A binder at this site had to cover a patch of nonpolar side chains while accommodating the charged and polar groups around it. The target was a type II toxin-antitoxin system RelE/ParE family toxin from Verrucomicrobiota, possibly a single domain of it, and the site spanned its N-terminal strand and the neighbouring helices. Every structure and binding outcome described here was computed, and none was measured.

Target sequence: MIRVLLSERIKKTAGKLPPDVREKASQAIADVGPAFGDPHQHRGLGLRKLARRSYEVRVHLQWRVVFIYDGKTLIAYDVMNHDEVLLWLRGQRK

Starting design: NPDVLTPENMQKVRIRLHILFPEPEDPAKMPLFDAAAAIVEGSKTFEELIRKLKGLYEAAKASGKYDDQLQGAMAFIKAVEKLYRENLAAHQ

A model of the two together, with the target as the first chain:
């Protein structure tokens, strides 16, 4: 099982999410740890690699949790909509 | 034993704590979060965890000080109960 940590940023964002998105995000983040090394489980979770060290998990139709992977630990960085993920990736690609 | 809070299940509980019952911005409201976190870290089983969290919820409700945190606290308790039920089913 891979270690999953929460950023201080996602802890703050959590308080601003609608309750149903919050519940689905908590489940999705918790399910990533057991599944991360197993590609067969990725599609069921909506887990996708976005860049060299960045992943997302689909939480809801429009919501994603973005992760940063450092080779040992997944850091759940924040909850974003689709357009915010695209903007965030542009900031990461440098 | 599906009642035991294994390291894997404890990680899942901690994630739910911080997402469903986030730290308050008001420092005067922090004691409820701190109490919930202490119960999480001190519990050895799902039954103990759920029982203690429900007791904390009822005390918080009775105090009248934490009304804006009650929805999040109950959402967290329900998520832990669901995780426990899933764990029991997996041990069939």
């Amino acid at each position: 099982m891979i270690r999953v940590l929460l950023s201080e940023r996602i802890k703050k964002t959590a308080g601003k999410l609608p309750p149903d998105v919050r519940e689905k995000a908590s489940q999705a983040i918790a399910d990533v740890g057991p599944a991360f090394g197993d590609p067969h489980q990725h599609r069921g979770l909506g887990l996708r690699k976005l860049a060299r060290r960045s992943y997302e998990v689909r939480v809801h139709l429009q919501w994603r949790v973005v992760f940063i992977y450092d080779g040992k630990t997944l850091i759940a960085y924040d909850v974003m909509n689709h357009d915010e993920v695209l903007l965030w990736l542009r900031g990461q690609r440098k | 034993n599906p009642d035991v809070l294994t390291p894997e299940n404890m990680q899942k509980v901690r994630i739910r704590l911080h997402i469903l019952f986030p730290e308050p911005e008001d420092p005067a409201k922090m004691p409820l979060f701190d109490a919930a976190a202490a119960i999480v870290e001190g519990s050895k089983t799902f039954e103990e965890l759920i029982r203690k969290l429900k007791g904390l919820y009822e005390a918080a409700k009775a105090s009248g000080k934490y009304d804006d945190q009650l929805q999040g606290a109950m959402a967290f308790i329900k998520a832990v109960e669901k995780l426990y039920r899933e764990n029991l089913a997996a041990h069939q």

The 92-residue minibinder met the target mainly through its first helix. Each trial made one substitution in the parent, the best design up to that point, and was compared with it.

Trial 1 made I19Y in the first helix, where the isoleucine nestled among the target's L6, I10, A14, R22, S26 and I29. By the model, the variant was far less likely to bind. It could not be placed on the target with confidence, so its contacts were unknown. The pocket probably had no room for a large ring tipped with a hydroxyl.

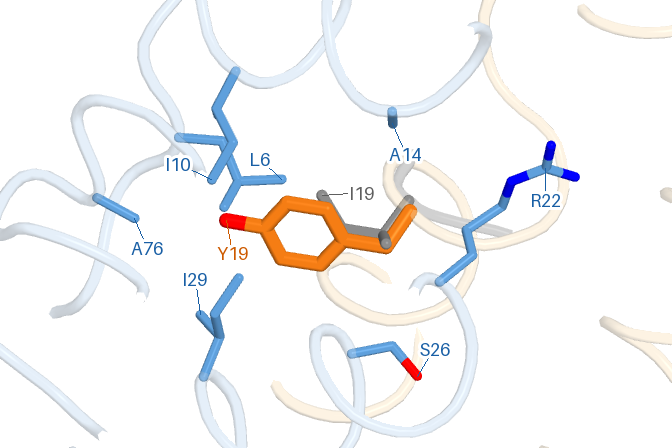
I19Y, laid onto the parent's pose, is shown with target L6, I10, A14, R22, S26 and I29, with the old side chain gray, the new one orange and target residues blue. The close-ups each come from a single predicted structure, whose polar contacts are dashed; the text counts only contacts that most of the models share.

Trial 2, H18W, replaced the adjacent histidine, which lay against target L6 and K11. The predicted likelihood of binding fell sharply. Tryptophan touched the same residues and found no new partner, suggesting that its bulk was hard to accommodate there.

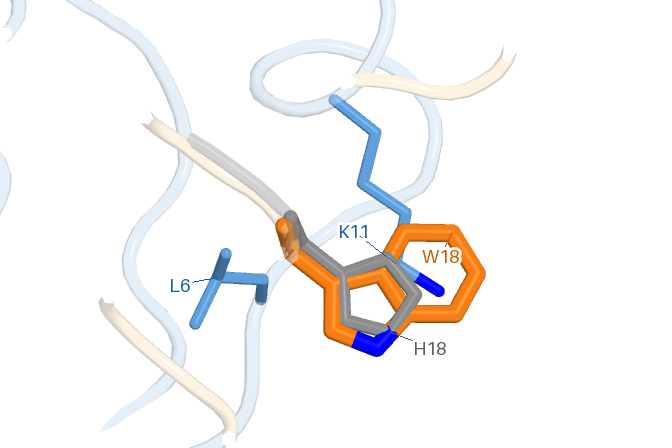
H18W is shown beside target L6 and K11.

In trial 3, L20S changed a first-helix leucine that rested on target R22, E23 and S26. The model rated this variant much less likely to bind. Serine only grazed R22 and S26, and binder I15 lost contact with target V4. Although the leucine's partners were polar, it probably covered their carbon-rich portions, which the short serine could not do.

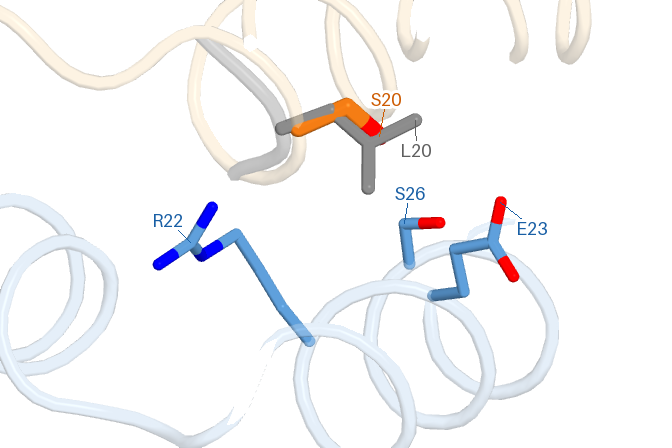
L20S is shown with target R22, E23 and S26.

Trial 4 introduced F21L in the loop after the first helix, where phenylalanine had no consistent target contact. Binding was about as likely as before in the model, and the parent was retained. Leucine also stayed off the target. Binder K12 and I15 lost contact with target A30, and binder I19 with target A14, at no evident cost.

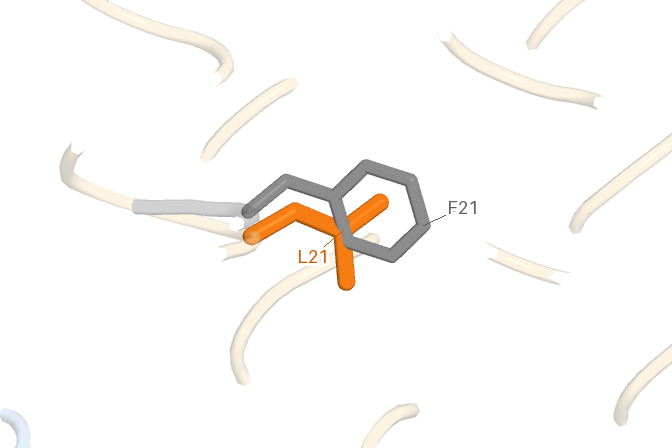
F21L is shown with no target residue close enough to draw.

Trial 5 moved to the fourth helix with A75Y, at an alanine that just brushed target E23. The variant was less likely to bind, by the model. Tyrosine reached target P19, but any benefit may have been outweighed by crowding at the edge of the interface.

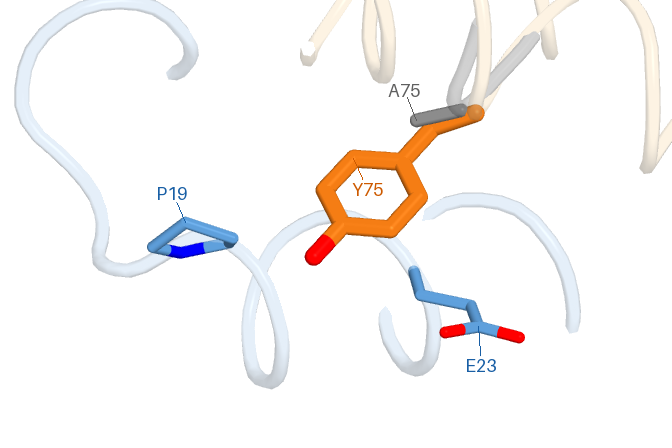
A75Y is shown near target P19 and E23.

Trial 6 tried A75E at the same alanine near target E23. This too lowered the modelled likelihood of binding, although the glutamate formed a salt bridge with target R22. Repulsion from E23 may have contributed, but the simplest reading of both variants was that this position suited a small side chain.

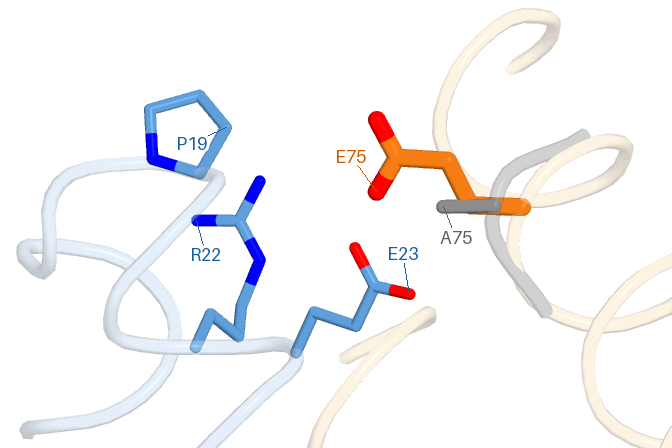
A75E is shown with target P19, R22 and E23.

In trial 7, K44R exchanged a loop lysine that made no lasting contact with the target. The model found binding neither more nor less likely, and the parent stayed. Arginine preserved the charge and likewise made no stable contact.

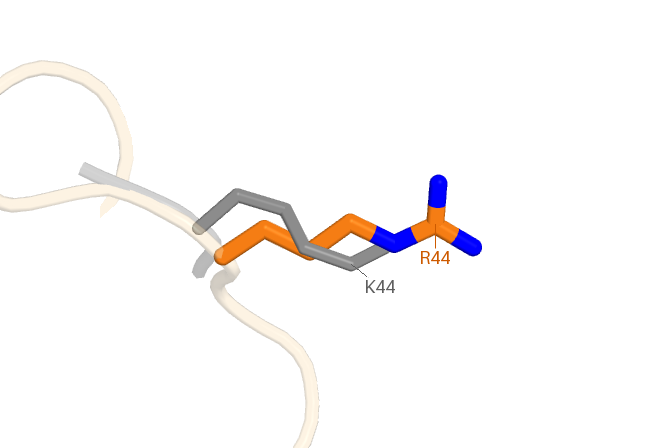
K44R is shown with no target residue within drawing range.

Trial 8 made Q11F in the first helix, where glutamine touched target V4 and hydrogen-bonded to its backbone. Binding became less likely in the prediction. Phenylalanine lay against target M1 and V4 but could not make the hydrogen bond. Binder E8, K12 and I15 also lost contact with target M1, A30 and V4, respectively, suggesting that the glutamine helped seat the helix along the strand.

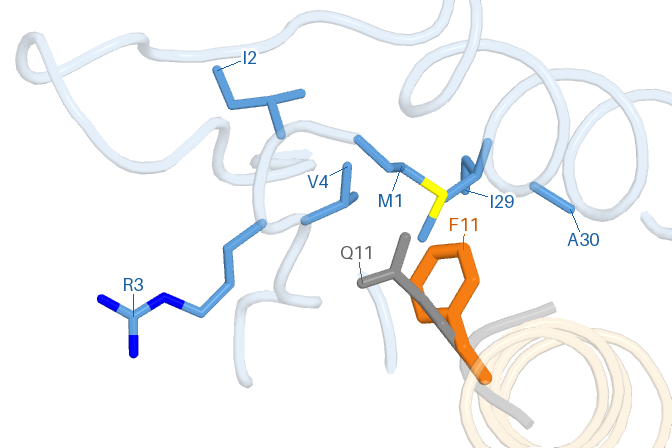
Q11F is shown with target M1, I2, R3, V4, I29 and A30.

Trial 9, H18N, returned to the histidine beside target L6 and K11. The variant was about as likely to bind as the parent, by the model, and was not carried forward. Asparagine kept both contacts, so the ring appeared dispensable and a smaller polar group sufficient.

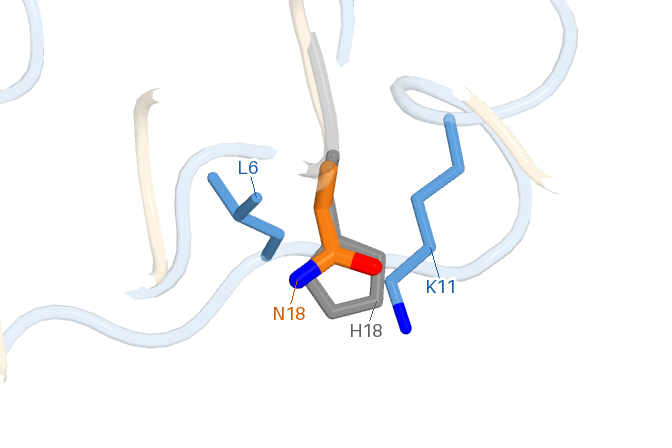
H18N is shown next to target L6 and K11.

Trial 10 applied I15G to the first-helix isoleucine that covered target V4, I29 and A30. The model judged the result less likely to bind. Glycine made only a glancing contact with target L6. Binder P22 gained contact with target R22, but binder Q11 lost its backbone hydrogen bond, and binder E8 and K12 left target M1 and A30. Removing the side chain probably opened a nonpolar cavity, and glycine may also have loosened the helix.

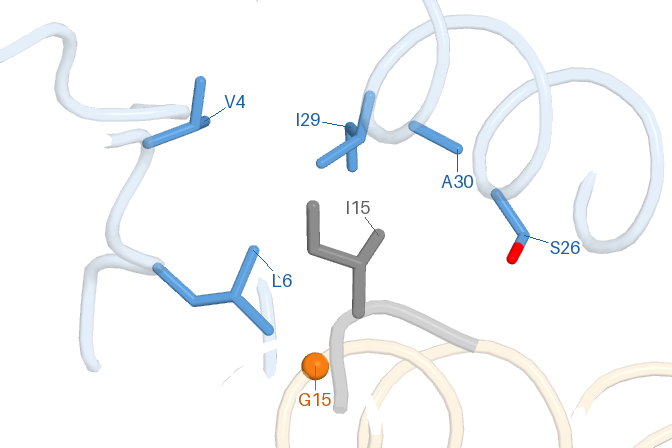
I15G is shown among target V4, L6, S26, I29 and A30.

In trial 11, H18E again replaced the histidine lying against target L6 and K11. This variant was more likely to bind, by the model, and became the parent. Glutamate formed a salt bridge with K11. Binder E8 and K12 gained contact with target P34 and binder R16 rested against target Q27, while binder I19 lost target I10. Since neutral asparagine had changed little and tryptophan had fared badly, a modestly sized group complementing the lysine's charge was the likely advantage.

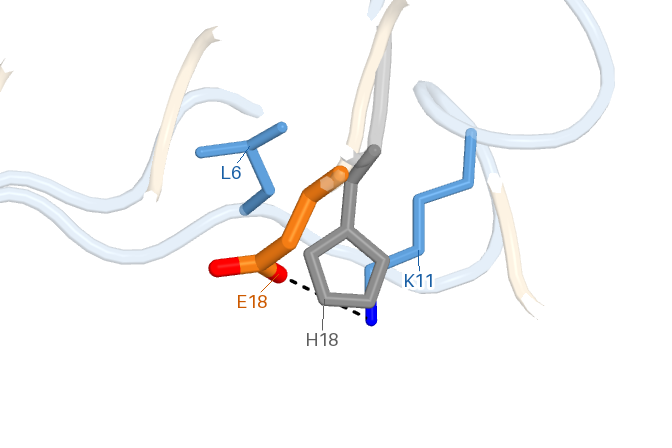
H18E is shown with target L6 and K11.

Trial 12 added Q71E to this parent, at a fourth-helix glutamine in marginal contact with target P19. The predicted chance of binding hardly moved, and the substitution was not kept. Glutamate skimmed P19 in the same way, with no charged partner, while binder R16 lost its contact with target Q27.

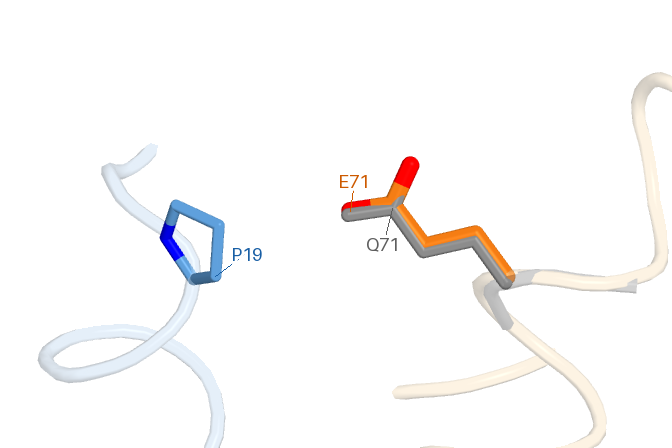
Q71E is shown near target P19.

Trial 13 made E8L near the start of the first helix, where glutamate touched target M1 and P34. The model considered binding less likely. Leucine kept both contacts, although binder K12 lost P34. The contacts did not clearly explain the decline.

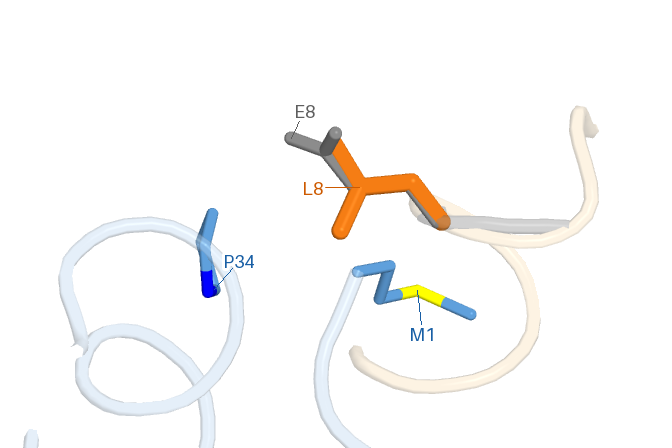
E8L is shown with target M1 and P34.

Trial 14, Q11I, replaced the glutamine that in this parent touched target M1 and hydrogen-bonded to the backbone of target I2 and V4. The variant was far less likely to bind in the model. Isoleucine retained only the M1 contact, while binder K12 lost target P34 and binder I15 lost target V4. As with phenylalanine, a nonpolar side chain probably left the strand's backbone groups without a partner.

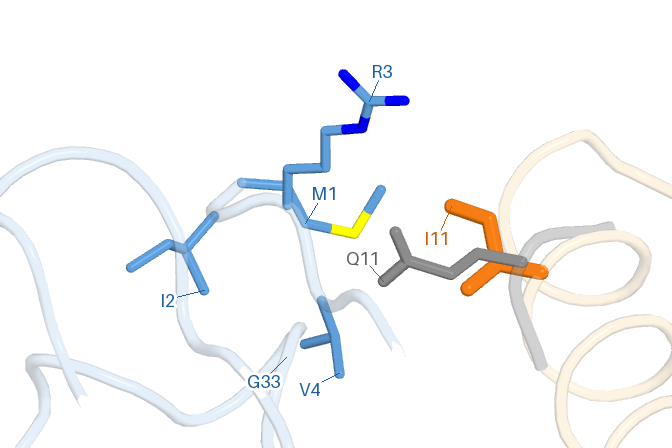
Q11I is shown with target M1, I2, R3, V4 and G33.

Trial 15 tried Q11E at the same glutamine, with its M1 contact and its hydrogen bonds to the target strand. The modelled likelihood of binding dropped steeply. Glutamate still touched M1 and formed a salt bridge with target R3, but the backbone hydrogen bonds disappeared. Binder K12, I15 and I19 lost target P34, V4 and R22, respectively. Glutamine's amide can both donate and accept hydrogen bonds, whereas a carboxylate only accepts them. All three replacements lacked that amide, which plausibly explained their shared decline.

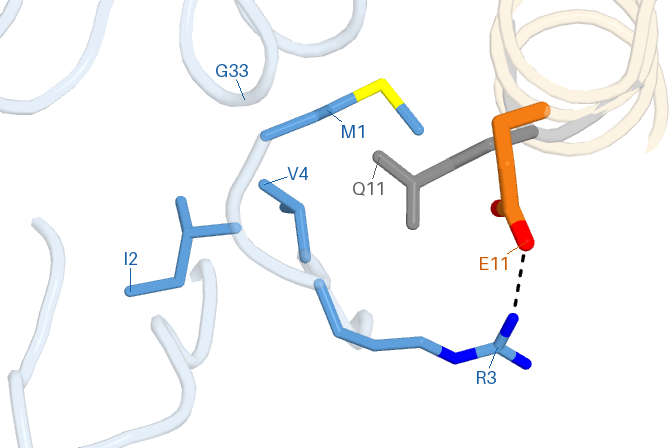
Q11E is shown alongside target M1, I2, R3, V4 and G33.

In trial 16, R16F changed a first-helix arginine that rested against target Q27. By the model, binding became more likely, and the variant took over as parent, carrying H18E with it. Phenylalanine spread across target S26, Q27 and A30, and binder Q11 gained side-chain contact with target V4. Binder I19 lost target R22, binder K82 its salt bridge with target E23, and binder E86 its hydrogen bond to target Q27. Covering more of the target helix with a flat ring apparently outweighed those losses.

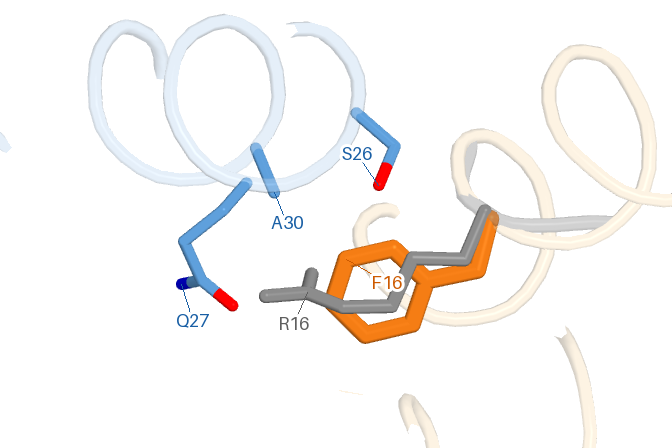
R16F is shown with target S26, Q27 and A30.

Trial 17 made K12M, at a first-helix lysine touching target A30 and P34. The model saw essentially no change in the likelihood of binding, so the parent stood. Methionine kept A30 but lost P34, suggesting that the lysine's charge was not essential.

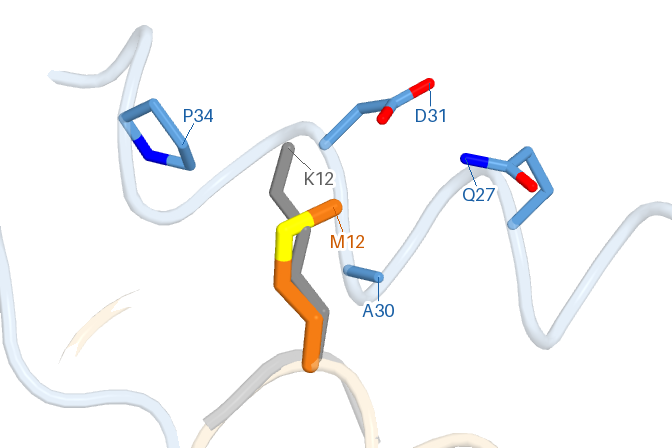
K12M is shown with target Q27, A30, D31 and P34.

The best design overall was R16F+H18E. It had a confidently predicted interface and was far more likely to bind than the starting design, by the model.

Final design: NPDVLTPENMQKVRIFLEILFPEPEDPAKMPLFDAAAAIVEGSKTFEELIRKLKGLYEAAKASGKYDDQLQGAMAFIKAVEKLYRENLAAHQ

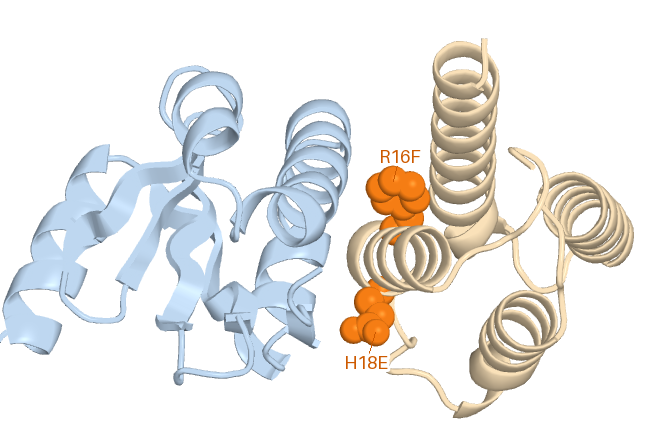
The whole final complex is shown with the target pale blue, the binder pale orange and the side chains changed by R16F+H18E as orange spheres.

The predictions favored a single binder helix carrying the interface, with aliphatic side chains at its centre: I15 against target V4 and I29, I19 in the pocket around target L6, A14, S26 and I29, and L20 across target R22, E23 and S26. Around these, they favored glutamine at binder position 11 to hydrogen-bond with the target strand's backbone, phenylalanine at 16 to cover the target helix, and glutamate at 18 to pair with target K11. Binder position 8 did better with glutamate than leucine, while 12 tolerated lysine or methionine.

The substitutions to avoid, by the model, were those that shrank binder positions 15 or 20, put large rings at 18 or 19, removed the amide at 11, or enlarged A75. A salt bridge alone did not guarantee a predicted gain: it accompanied one at 18, but not at 11, where backbone hydrogen bonds were lost, or at 75, where a small side chain was preferred.